How does a small protein grip a surface that is mostly content to sit in water? The target here is PTS sugar transporter subunit IIA from Cetobacterium, and the site is a stretch of helices and loops where glutamates and lysines mingle with a few hydrophobic side chains. Covering such a surface means displacing water, and any polar group that gets buried needs a new partner.

Target sequence: MFKIIVSGHGEFASAIEKTLEYIIGKQENIDYINFNNGMGIKELEERYIESVLKNEDRETLFLTDLAGGTPFSTAVTLSQSMKDIYVLGGINIPTILAAIEYRDQESLEKTVGDIINHGKESIVTFQKKELNDNFQNDDGI

The binder is a nanobody of 115 residues, numbered sequentially along the chain rather than by an antibody scheme.

Starting sequence: QVQLQESGGGLVQPGGSLRLSCAASGSIADINASGWYRQPPGKQREWVATINKDGRTLYADSVKGRFAISRDNAKNTVYLQMNDLKPEDTAVYYCNARSKDGSSWGQGTQVTVSS

Every structure and every effect described here comes from computation rather than measurement.

In the starting model, the nanobody's framework and all three CDR loops meet the target. Binder R56 forms salt bridges with target E45 and E46, though it also lies near the like charge of target K42. Binder R45 pairs with target E56, while binder S103 and W105 hydrogen bond to target D57. A script picks each mutation, and each variant is compared with the parent sequence, meaning the best design so far.

## Variant 1: T50→N

Binder T50, in CDR2, rests against target L53. With T50→N, predicted affinity falls sharply.

The model no longer places the binder with confidence, so there are no new contacts to read. Threonine offers a methyl group to the leucine, and a polar amide is probably a poor substitute in that spot. The parent stays as it is.

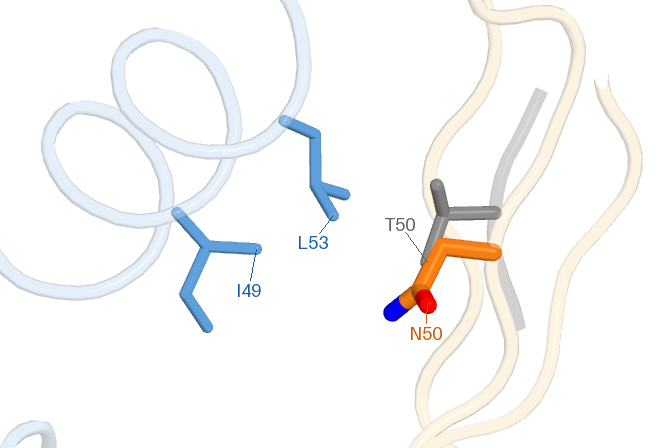
T50→N beside target I49 and L53, with the old side chain in gray, the new one in orange and target residues in blue. Only one of the repeated predictions is pictured each time, with dashes for its possible hydrogen bonds; the discussion ignores those that don't recur across predictions.

## Variant 2: D101→F

Binder D101, in CDR3, only grazes target K83. Modeling suggests that after D101→F the binder keeps about the same affinity.

The phenylalanine makes equally slight contact with K83. Trading a charge for an aromatic ring likely matters little when neither really engages the target, and the mutation is not kept.

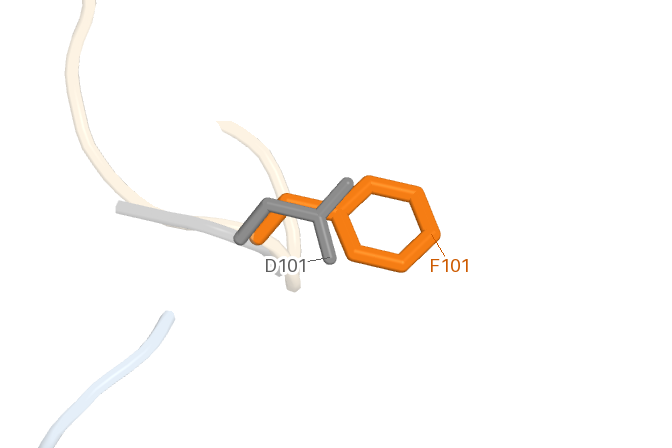
D101→F, with no target residue near enough to be drawn.

## Variant 3: N32→D

In CDR1, binder N32 lies against target S81 and hydrogen bonds to its backbone. Carrying N32→D, the binder is expected to bind far worse than the parent sequence.

No reliable pose emerges. Aspartate has nearly the shape of asparagine but cannot donate a hydrogen bond, which may matter while the rest of the interface is as it stands. The mutation is dropped.

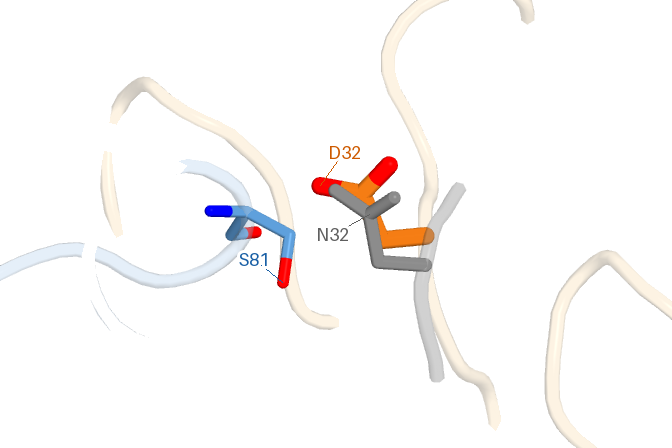
N32→D near target S81, with the variant laid onto the parent's pose.

## Variant 4: G102→R

Binder G102, in CDR3, just brushes target K83. Against the parent, G102→R is predicted to make a much poorer binder.

The docking becomes uncertain, and so faint an original contact does not explain why. The loop may need glycine's backbone freedom, or arginine may sit badly near a lysine. Glycine stays.

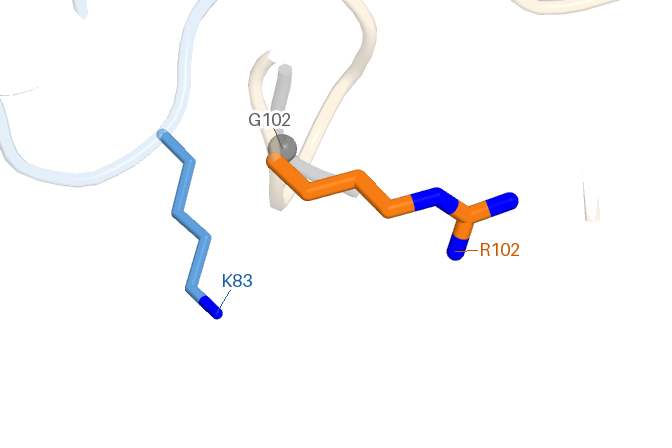
G102→R near target K83, with the variant superimposed on the parent's pose.

## Variant 5: K100→Y

Binder K100, also in CDR3, forms a backbone-to-backbone hydrogen bond with target S81. The model classes K100→Y as strongly affinity-reducing.

This variant also lacks a dependable pose. Tyrosine has the same backbone groups as lysine, so any harm is presumably indirect, perhaps from a bulky ring shifting the loop. It is not carried forward.

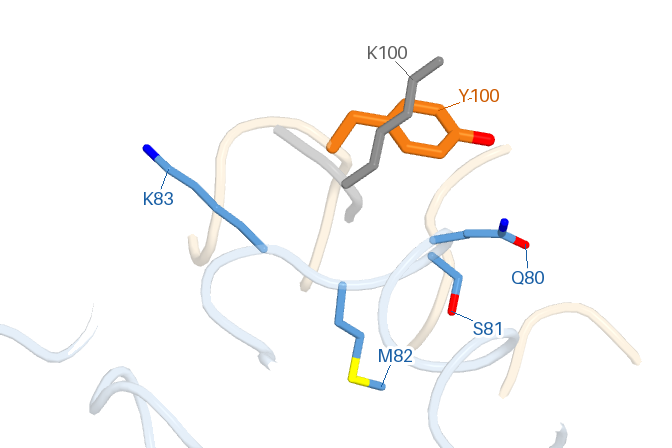
K100→Y laid onto the parent's pose, with target Q80, S81, M82 and K83.

## Variant 6: S99→R

The backbone of binder S99, in CDR3, hydrogen bonds to the backbone of target K83. After S99→R, computed affinity drops steeply.

The model cannot settle on a bound arrangement. Where two main chains run this close, there may be little room for a long, charged side chain. The starting sequence remains the parent.

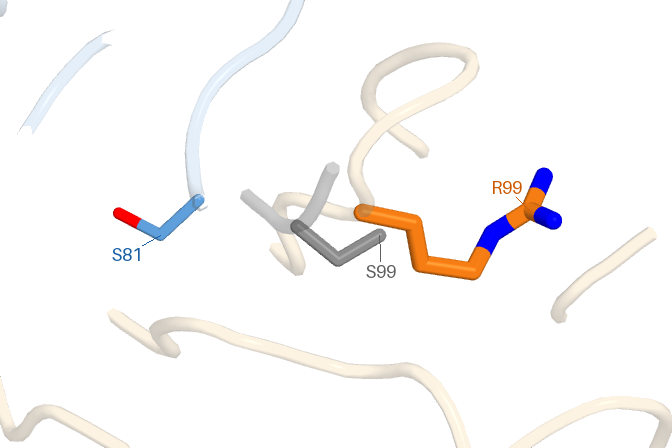
S99→R, shown with target S81.

## Variant 7: L58→G

Binder L58, just past CDR2's R56, packs against target E46 and I49. Modeling suggests that L58→G costs the binder a great deal of affinity.

The position of the binder is again unresolved. Glycine removes the whole side chain, which plausibly uncovers I49 and the carbon stem of E46 while loosening the binder's backbone. Leucine is retained.

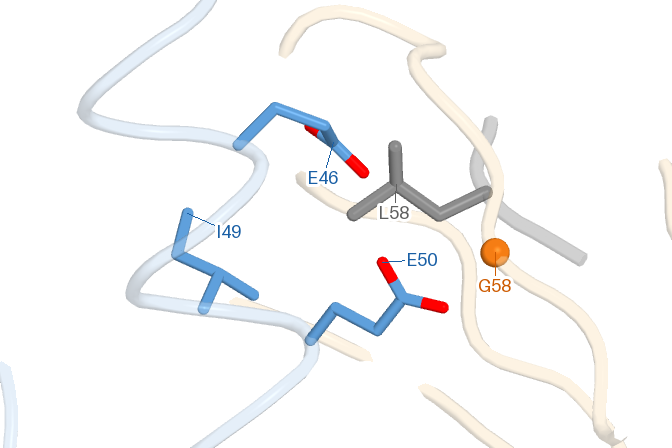
L58→G beside target E46, I49 and E50.

## Variant 8: A33→F

Binder A33, in CDR1, makes only marginal contact with target M82. Carrying A33→F, the binder is predicted to bind far better than the parent sequence.

The new ring packs against target I49, L78 and M82. These three form a hydrophobic patch that alanine appears too short to cover, and burying it is the likely source of the gain. Binder N32 loses its hydrogen bond to the S81 backbone, a cost that seems easily absorbed. This variant becomes the parent.

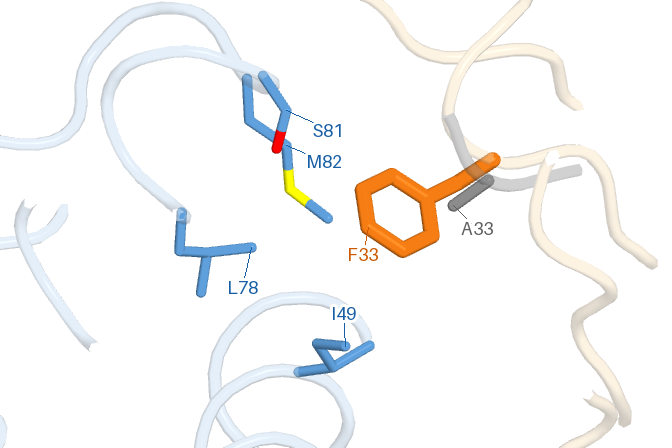
A33→F with target I49, L78, S81 and M82.

## Variant 9: N52→I

Binder N52, in CDR2, has no consistent contact with the target. Against the new parent, N52→I is predicted to make a better binder.

The isoleucine itself only skims target I49, but other contacts change. Binder N32 regains its hydrogen bond to the S81 backbone, F33 now also packs on S81, and R56 packs against target E46. A nonpolar residue at the rim of the hydrophobic patch may help its neighbors settle. The parent now carries A33→F/N52→I.

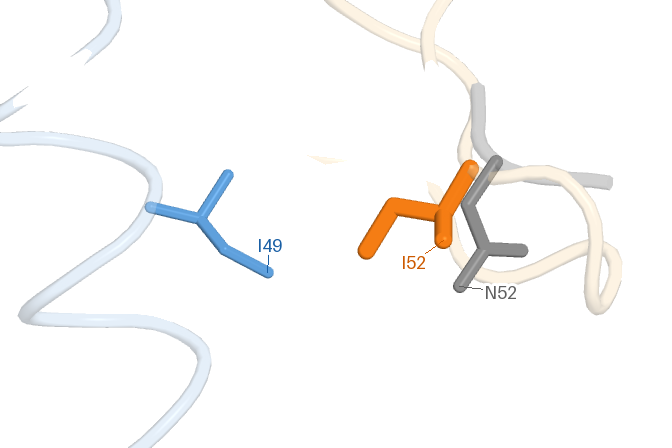
N52→I near target I49.

## Variant 10: K100→L

In this parent, binder K100 packs against target S81 as well as making the backbone hydrogen bond. The model classes K100→L as roughly affinity-neutral.

Leucine keeps the hydrogen bond and gives up the packing, which suggests that the main chain does the useful work and the positive charge is dispensable. Tyrosine's different result could reflect its shape or the earlier parent it was tried in. The parent is unchanged.

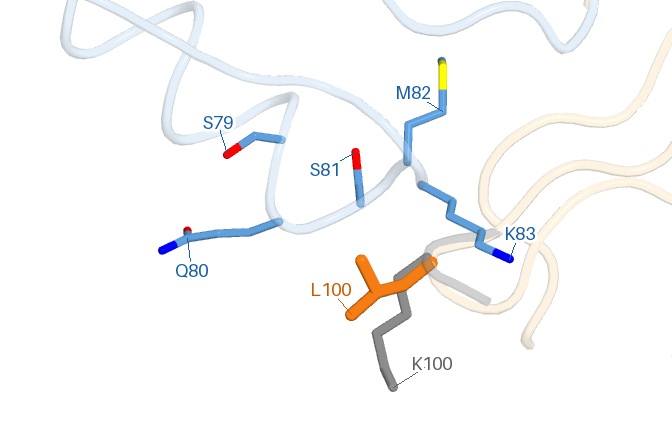
K100→L alongside target S79, Q80, S81, M82 and K83.

## Variant 11: D101→S

Binder D101 still sits at the fringe of the interface, scarcely meeting target K83. With D101→S, predicted affinity holds about steady.

Serine is just as loosely associated with K83, and neighboring binder K100 stops packing on target S81. Neither the aspartate's charge nor that packing seems to contribute much. The mutation is not adopted.

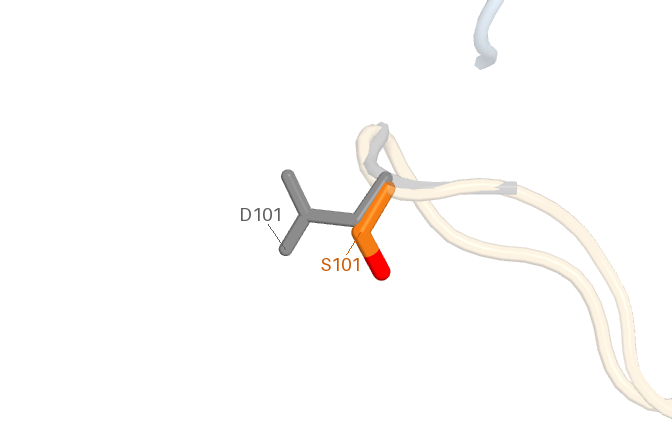
D101→S, with no target residue close enough to appear.

## Variant 12: K100→R

This mutation keeps the positive charge of binder K100, which both touches target S81 and bonds to its backbone. Modeling suggests that with K100→R the binder retains roughly the same affinity.

Like leucine, arginine preserves the backbone hydrogen bond without the packing. Two very different side chains giving the same result again points to the main chain as what counts in this parent. Lysine stays.

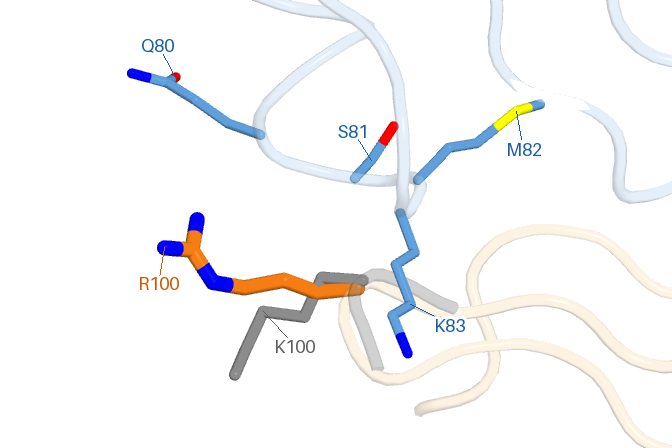
K100→R alongside target Q80, S81, M82 and K83.

## Variant 13: L58→Q

Binder L58 continues to cover target E46 and I49. Carrying L58→Q, the binder is expected to bind much worse than the parent sequence.

Even with F33 and I52 present, the model finds no trustworthy pose. Glutamine is about as large as leucine, so bulk alone is apparently not enough. Taken with the glycine result, this suggests that the position needs a nonpolar surface against I49. The mutation is discarded.

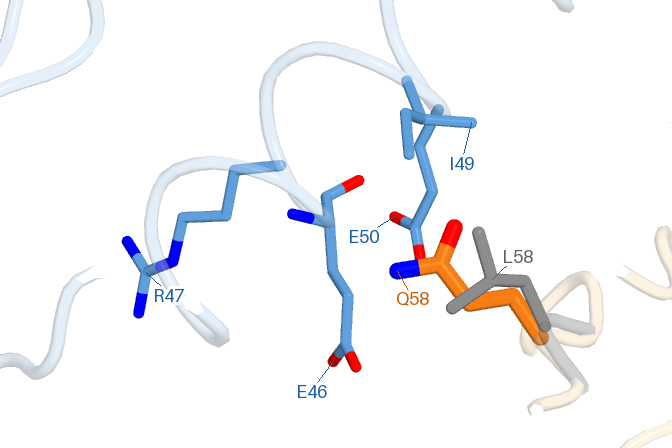
L58→Q placed on the parent's pose, with target E46, R47, I49 and E50.

## Variant 14: N32→D

Binder N32 packs on target S81 and hydrogen bonds to its backbone, as it did at the start, but the parent now includes F33 and I52. Against this parent, N32→D is predicted to leave binding essentially unchanged.

Aspartate still packs on S81 but loses the hydrogen bond. Elsewhere, binder L58 picks up contact with target E50, and binder W105 stops packing on target D57. The same mutation was very costly in the starting model, so the improved interface may simply depend less on this one bond. The mutation is not kept.

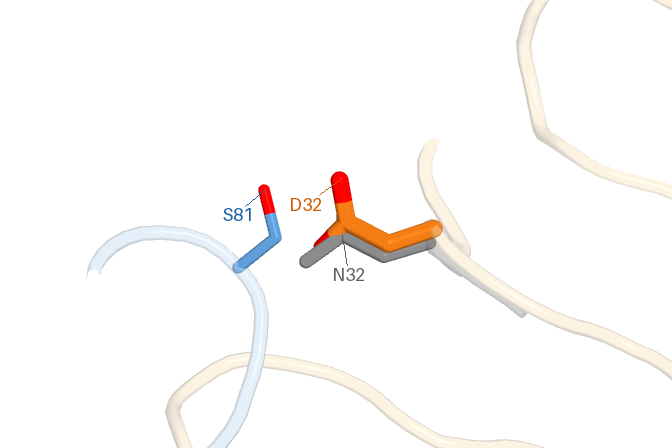
N32→D beside target S81.

## Variant 15: D101→M

Binder D101 has only its glancing contact with target K83. The model classes D101→M as about affinity-neutral.

Methionine reaches K83 no better, and binder N32 loses its hydrogen bond to the S81 backbone at no evident cost. Aromatic, small polar and flexible nonpolar replacements all behave alike here, as expected for a side chain that mostly faces solvent. The parent stands.

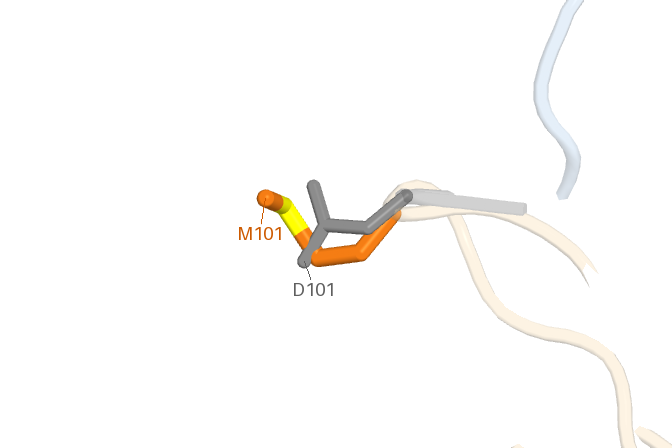
D101→M, with no target residue within drawing range.

## What this target wants

The best design is variant 9, carrying A33→F/N52→I. It has a confidently modeled interface and is predicted to bind far better than the starting nanobody.

Final sequence: QVQLQESGGGLVQPGGSLRLSCAASGSIADINFSGWYRQPPGKQREWVATIIKDGRTLYADSVKGRFAISRDNAKNTVYLQMNDLKPEDTAVYYCNARSKDGSSWGQGTQVTVSS

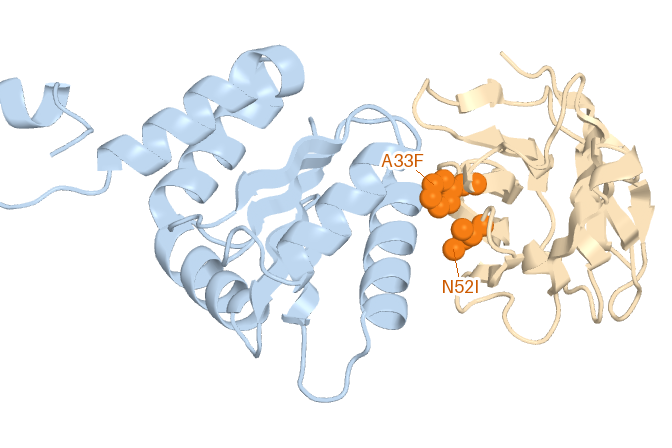
The final complex, with the target in pale blue, the binder in pale orange and the side chains at mutated positions 33 and 52 as orange spheres.

The predictions favor covering the hydrophobic residues that lie among this site's charges. That means a large nonpolar side chain such as phenylalanine at binder position 33, against target I49, L78 and M82, with isoleucine nearby at 52. It also means keeping binder L58 over target I49 and binder T50 against target L53, where the replacements tried all fare badly.

Around that core, the model keeps binder R56 paired with target E45 and E46, binder R45 with target E56, and binder S103 and W105 with target D57. Binder Y37, W47 and R98 help enclose target L53. None of these is mutated, so their individual worth is untested.

In CDR3, the predictions favor preserving the backbone hydrogen bond from position 100 to target S81, which lysine, leucine and arginine all allow. Position 101 accepts varied side chains without benefit. Arginine at 99 or 102, tyrosine at 100 and aspartate at 32 are best avoided, though these penalties all come from the starting design, and the one at 32 disappears once F33 and I52 are in place.